# Mutations at a nanobody interface with ribonuclease VapC

Target, ribonuclease VapC from Pseudomonadota: MAYLIDTNVLCEQRKGPSADPGVQRFALRCEEEGDQPQISAISLGEIRYGIEKLRHRGDLPQADGLENWFAEVLFEYQNRVLPVDAEVAQLWGHLRVPHQQDPVDKLIAATAIAHGLTMVTRNVRHFQQAGLDIVNPFSN

Starting nanobody (VHH): QLQLVESGGGLVQAGGSMRLSCAASRNDNIAIMGWHRQAPGKQRELVAKIRGSSTSYADSVKGRFTISRDNTKNTVYLQMNSLKVEDTAVYYCAALDLLEYRVYWGQGTQVTVSS

Structure prediction before any mutation:
Amino acid sequence: MAYLIDTNVLCEQRKGPSADPGVQRFALRCEEEGDQPQISAISLGEIRYGIEKLRHRGDLPQADGLENWFAEVLFEYQNRVLPVDAEVAQLWGHLRVPHQQDPVDKLIAATAIAHGLTMVTRNVRHFQQAGLDIVNPFSN
Amino acid sequence: QLQLVESGGGLVQAGGSMRLSCAASRNDNIAIMGWHRQAPGKQRELVAKIRGSSTSYADSVKGRFTISRDNTKNTVYLQMNSLKVEDTAVYYCAALDLLEYRVYWGQGTQVTVSS
């Protein structure tokens, strides 16, 4: 089925065998069923921001490690990155009223709604919107 | 601009072998090269990738496919052995340019595995 995973789920999958068991089970089920989860272009921006913060504070080994992983994400997720287009942007504006908190999360939610995708996230409260199905894969 | 030209596709019987080639027009700042494939009615999926001496494969092809790179020719190869009907797809060469944070694609080459 069609899923959009948030940045935190994607980053958790980076841990491989050390990842949360629920996230590992979700990934295995997708592989077995032939489902390829999608991500928001905003998640790419969030990862880039994390890398640049590490570089700014001088933690270059950690930044380089994250950079190497990010290259793999870009190579793997080529046709599974969803852009912010006009429809998503207008839905985003709608979702920000009356509650303005977590605008980036709402932008990702708008992406999932526009594409009819189930949102996969740890932060269920951040994504509770009308017309959005949500799954928390985490065990803890 | 980076151009990728695939070659080597075609028709092969199940159990057979085939080698795909992908020639790149340059090699500066190219971190990862590899292959994706798209079967009819399916999404494009990663098949194999190479970064330096490190290789990685999709579970469905592990042990049957081998990726390699000849830096003197700026060419990456995909050796496909023990081919199955489900390997039938258009195979796309891909390369990641780290300076542009951009993946470049070849035009694709058809591989058809007949039973």

The site on VapC is mostly helical. It includes a hydrophobic patch of Ala71, Leu74 and Phe75, the acidic Glu52, Glu67, Glu72 and Glu76, the basic Arg48 and Arg55, and the polar Asn68 and Gln78. In the starting complex, binder residues Ile32, His36, Leu46, Lys49 and Ala94 all touch target Phe75. Numbering is sequential along each chain and follows no antibody scheme.

All structures here are computed models, and each effect on binding is predicted from them rather than measured. Every variant is made from, and compared with, the parent sequence, meaning the best design up to that point.

## CDR1 and CDR3 along the target helices

The first variant combines I32Y with Y101R, and the modelled interaction gets much weaker. In the parent sequence, Ile32 of CDR1 rests against target Ala71, Glu72 and Phe75, while Tyr101 of CDR3 lies against target Arg48. The variant cannot be placed reliably on VapC, so its contacts are unknown. A tyrosine may be too bulky for position 32, although this pair alone cannot assign the loss to either mutation. The starting sequence remains the parent.

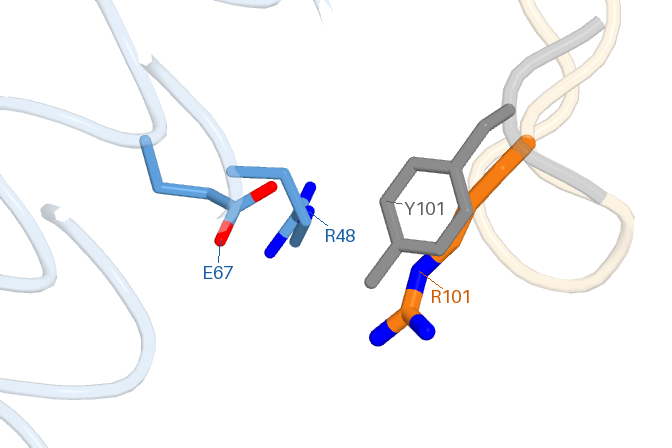
Y101R laid onto the parent's pose near target Arg48 and Glu67, with the old side chain gray, the new one orange and target residues blue. Only one of the repeated predictions is pictured each time, with dashes for its possible hydrogen bonds; the text goes by what most predictions agree on, which may be fewer bonds.

Pairing L98S with Y101R strengthens the modelled interaction. Leu98 in CDR3 only grazes target Ala71, and the serine makes no lasting contact. Arg101 still lies against target Arg48 and adds a salt bridge to Glu67, which may outweigh its closeness to the positive charges of Arg48 and Arg55. Neither mutation can be credited alone, but the tolerance of Arg101 here points to I32Y as the earlier liability. Both L98S and Y101R are carried forward.

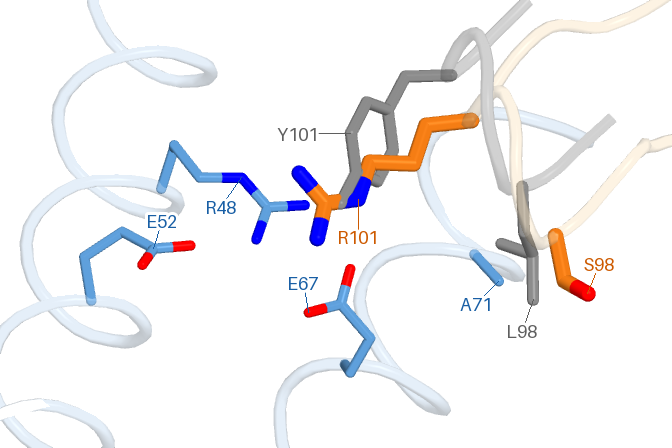
Y101R and L98S with target Arg48, Glu52, Glu67 and Ala71.

With I32M alone, the modelled interaction becomes far weaker, and the mutation is dropped. Isoleucine fits against target Ala71, Glu72 and Phe75, whereas the methionine variant has no dependable binding geometry. Both side chains are hydrophobic and similar in volume, which suggests that the branched shape of isoleucine matters.

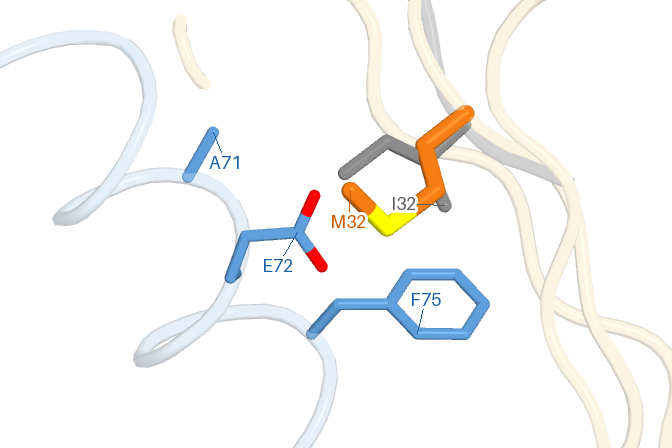
I32M laid onto the parent's pose beside target Ala71, Glu72 and Phe75.

L96H, in CDR3, gives a stronger modelled interaction and joins the parent sequence. Leucine touches target Ala71 and Leu74, while histidine keeps only Ala71. Elsewhere, binder Arg101 gains a salt bridge to target Glu52 and framework Trp105 gains a hydrogen bond to target Gln78, although binder Arg51 loses one to target Asn68. The local packing does not explain the gain, which may come from these adjustments across the interface.

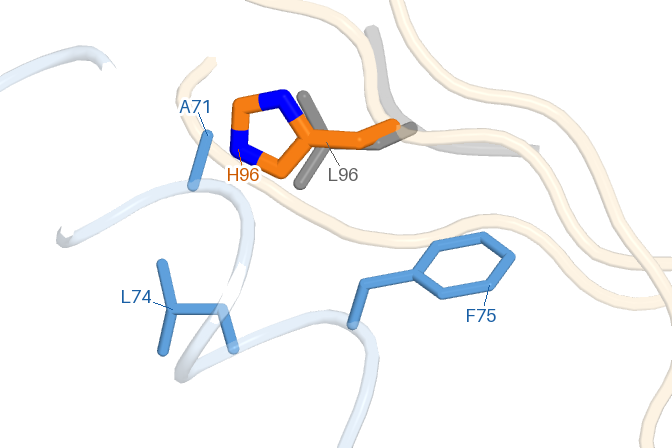
L96H with target Ala71, Leu74 and Phe75.

## CDR3, the charged cluster and the hydrophobic patch

Introducing G34A and R101K together sharply weakens the modelled interaction. In the parent sequence, Gly34 of CDR1 just brushes target Phe75, and Arg101 bridges to target Glu52 and Glu67. No reliable pose emerges for the variant. An added methyl group could crowd Phe75, or lysine could fail to reproduce the broad hydrogen-bonding reach of arginine despite keeping its charge. The effects cannot be separated, and neither mutation is kept.

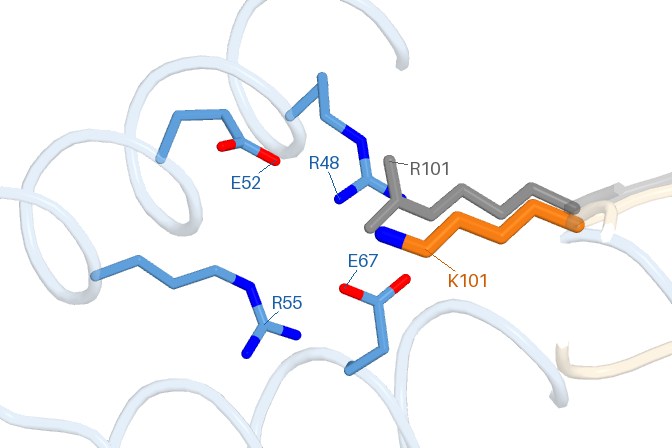
R101K laid onto the parent's pose among target Arg48, Glu52, Arg55 and Glu67.

The charge reversal R101E makes the modelled interaction much weaker. Glutamate forms a salt bridge with target Arg48, but gives up those to Glu52 and Glu67 and sits close to the negative charge of Glu67. Binder Val103 also loses contact with target Phe75, and binder Trp105 loses its hydrogen bond to Gln78. Within this mixed cluster, the target's acidic residues appear to be the more useful partners. Arg101 stays.

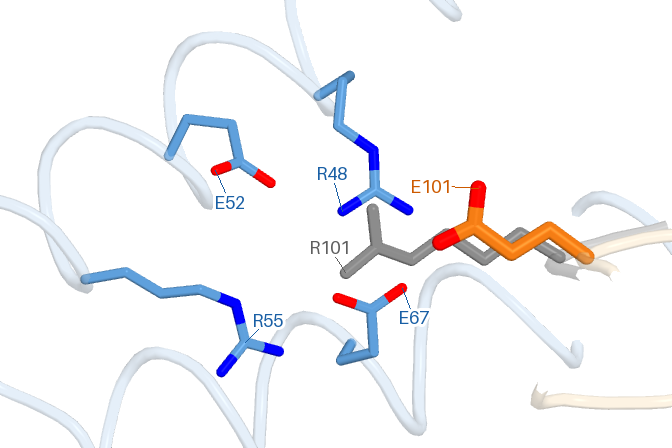
R101E with target Arg48, Glu52, Arg55 and Glu67.

When K49R accompanies R101Q, the modelled interaction is far weaker, and the parent sequence is retained. Lys49 in CDR2 normally pairs with target Glu72 and lies along Phe75. The variant yields no trustworthy complex, so any explanation is tentative: neutral glutamine cannot replace the salt bridges of Arg101, and the wider head of arginine may fit poorly at position 49.

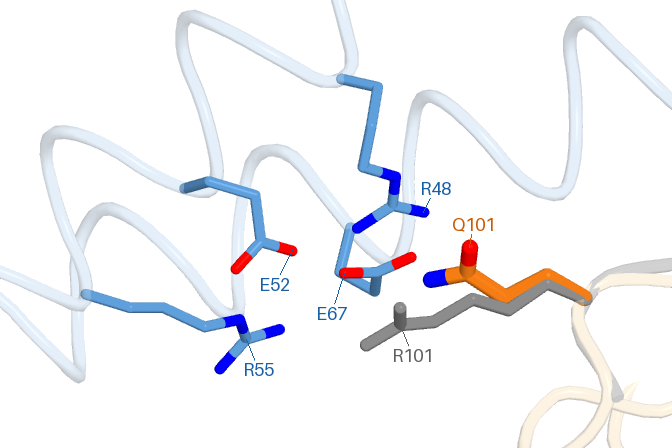
R101Q laid onto the parent's pose near target Arg48, Glu52, Arg55 and Glu67.

The next variant carries Y57F and H96W, and the modelled interaction gets stronger. Position 57 in CDR2 has no persistent target contact as either tyrosine or phenylalanine. Trp96 keeps the contact with target Ala71 and regains Leu74, while binder Arg101 loses its salt bridge to target Glu52. A large indole ring plausibly covers the hydrophobic patch better than histidine does, though an indirect contribution from Y57F cannot be excluded. Both mutations enter the parent sequence.

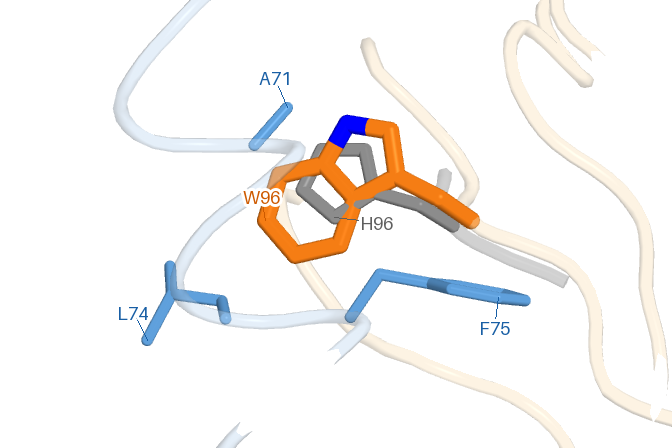
H96W with target Ala71, Leu74 and Phe75.

## The binder surface facing Asn68, Glu72 and Phe75

R51H with R101D greatly weakens the modelled interaction. In the current parent sequence, Arg51 of CDR2 hydrogen-bonds to the backbone and side chain of target Asn68 and forms a salt bridge with Glu72. The shorter histidine still touches Asn68 but hydrogen-bonds only to Glu72. Asp101 makes no stable target contact, forfeiting the bridge to Glu67, and binder Lys49 now touches Glu72 without a salt bridge. Lost charge pairing in both loops probably contributes, and the variant is set aside.

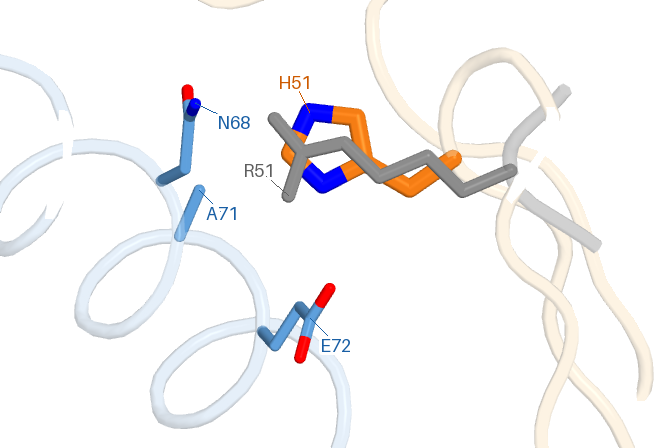
R51H with target Asn68, Ala71 and Glu72.

Combining G34Y and K49I leaves the modelled interaction much weaker, so neither is adopted. The variant has no well-defined pose. Isoleucine cannot supply the salt bridge that Lys49 makes with target Glu72, and tyrosine puts a large ring where glycine only skims target Phe75. Either change could account for the result.

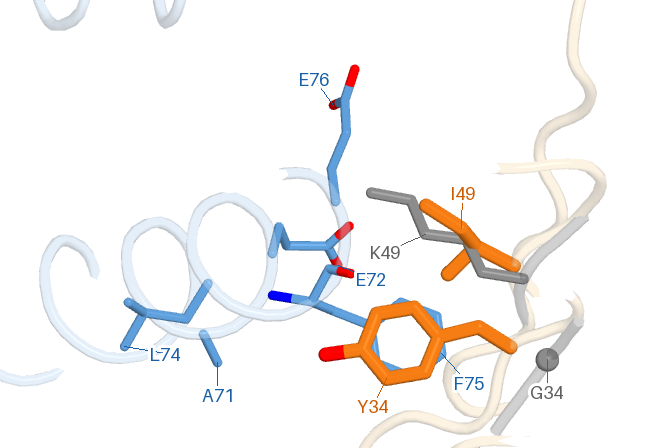
K49I and G34Y laid onto the parent's pose near target Ala71, Glu72, Leu74, Phe75 and Glu76.

For I32V, the modelled interaction weakens greatly. Valine keeps the branching of isoleucine and is just one carbon smaller, yet the binder can no longer be positioned with confidence. Together with the methionine result, this suggests that the surface formed by target Ala71, Glu72 and Phe75 selects for both the length and the shape of Ile32, which is retained.

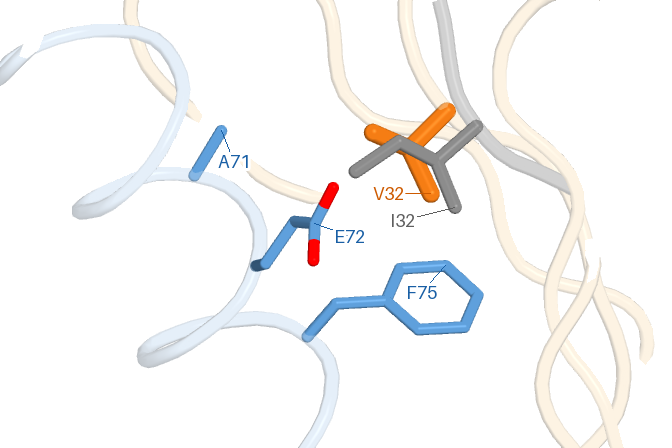
I32V with target Ala71, Glu72 and Phe75.

A95L, in CDR3, produces a far weaker modelled interaction and is not kept. Ala95 has only marginal contact with target Phe75, and leucine has no consistent target contact. The binder shifts on VapC, and packing is lost between binder His36 and target Glu76, binder Arg51 and target Asn68, and binder Arg101 and target Arg48. The larger side chain may disturb the nanobody's own packing and so alter how its binding face is presented.

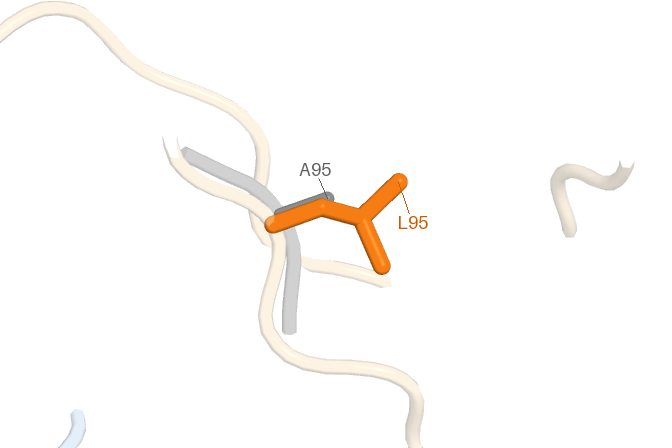
A95L, with the parent binder laid onto the variant's pose.

Under G34E and R51K together, the modelled interaction gets much weaker, and the parent sequence stands. No convincing complex is obtained. Replacing Gly34 with glutamate would bring bulk and negative charge close to target Phe75 and its acidic neighbours. Lysine preserves the charge of Arg51 but may be unable to engage target Asn68 and Glu72 at once. The share of each mutation is unresolved.

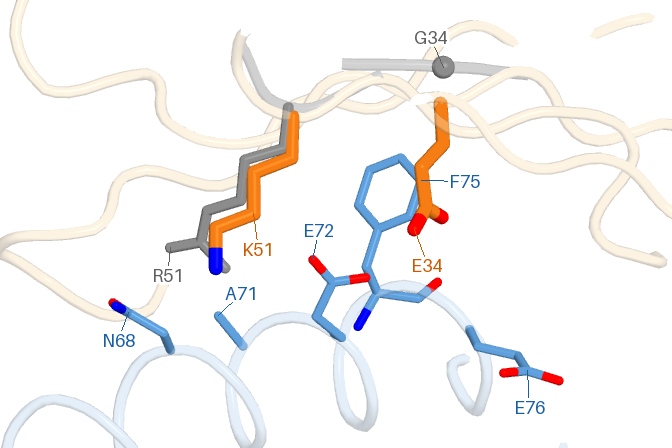
R51K and G34E laid onto the parent's pose near target Asn68, Ala71, Glu72, Phe75 and Glu76.

R51E plus A95G causes a large weakening of the modelled interaction. Glu51 loses the hydrogen bonds to target Asn68 and faces target Glu72 with a like charge where arginine makes a salt bridge. Gly95, like alanine, scarcely reaches target Phe75. Repulsion at position 51 is the more evident explanation, although glycine could also loosen CDR3. Both mutations are discarded.

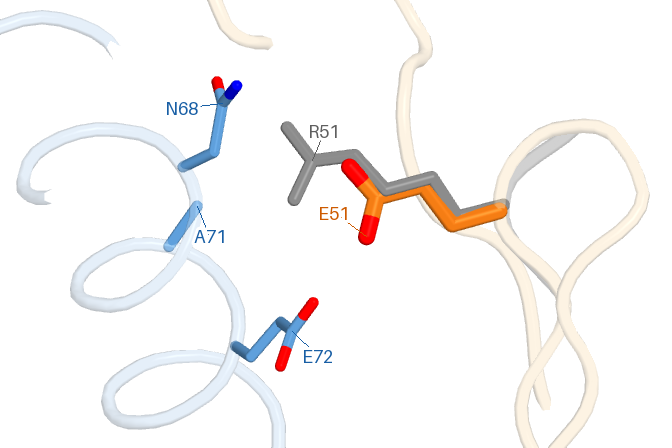
R51E with target Asn68, Ala71 and Glu72.

A variant bearing R51I and W96V shows a much weaker modelled interaction and is not carried forward. Its placement on the target is uncertain. Isoleucine lacks the groups with which Arg51 engages target Asn68 and Glu72, and valine offers target Ala71 and Leu74 much less surface than tryptophan, so both substitutions may be costly.

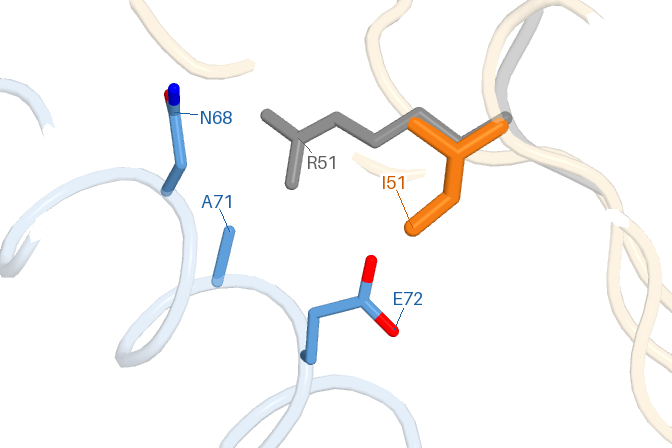
R51I laid onto the parent's pose beside target Asn68, Ala71 and Glu72.

## The base of CDR3 beside Phe75

With A94V, the modelled interaction gets weaker. Valine touches target Phe75 as alanine does, but binder Val103 loses its contact with that residue, and a new contact appears between framework Gln43 and target Met1. The extra methyl groups seem to disturb the fit around Phe75, and Ala94 remains in the parent sequence.

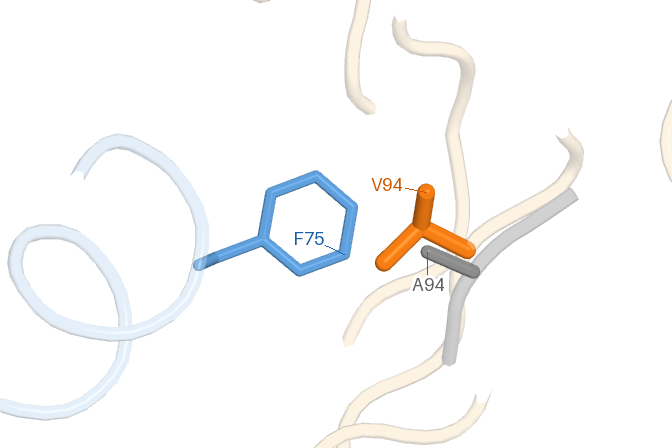
A94V with target Phe75.

At the same position, A94Y makes the modelled interaction far weaker and is also rejected. Whereas alanine sits directly against target Phe75, the tyrosine variant finds no reliable pose. The trend from alanine through valine to tyrosine suggests that a larger side chain competes for the space occupied by the target's ring.

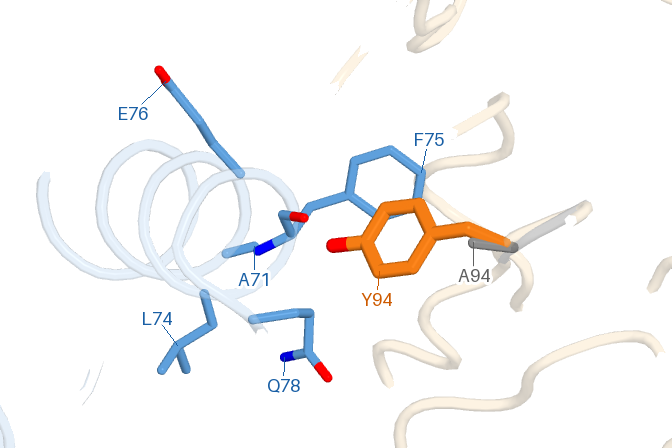
A94Y laid onto the parent's pose near target Ala71, Leu74, Phe75, Glu76 and Gln78.

## The interface as a whole

The best design overall carries Y57F, L96W, L98S and Y101R relative to the start. Its modelled interaction is much stronger than that of the starting nanobody, and its interface is predicted with moderate confidence.

Final sequence: QLQLVESGGGLVQAGGSMRLSCAASRNDNIAIMGWHRQAPGKQRELVAKIRGSSTSFADSVKGRFTISRDNTKNTVYLQMNSLKVEDTAVYYCAAWDSLERRVYWGQGTQVTVSS

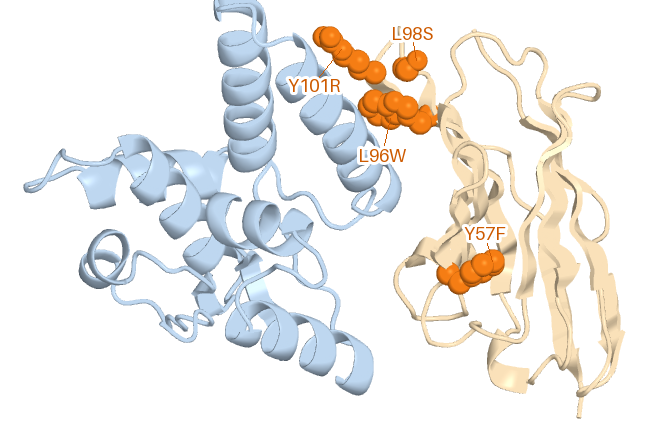
The whole final complex, with the target pale blue, the binder pale orange and side chains that differ from the start shown as orange spheres.

The predictions favor a binder that fits closely around target Phe75, using Ile32, Lys49, Ala94 and Val103 together with framework His36 and Leu46. Position 32 prefers isoleucine even over similar hydrophobic residues, and positions 94 and 95 prefer alanine over the larger residues tried. Gly34 is probably best left small, although it is only ever changed alongside another residue. Bulk is better placed at position 96, where tryptophan covers target Ala71 and Leu74.

Around this core, the predictions favor positive side chains directed at the target's glutamates: Lys49 and Arg51 toward Glu72, and Arg101 toward Glu67. Hydrogen bonds from binder Arg51 to target Asn68 and from binder Trp105 to target Gln78 add to the rim. The changes to avoid are acidic residues at binder positions 51 and 101, a reshaped side chain at 32, and added volume at the base of CDR3.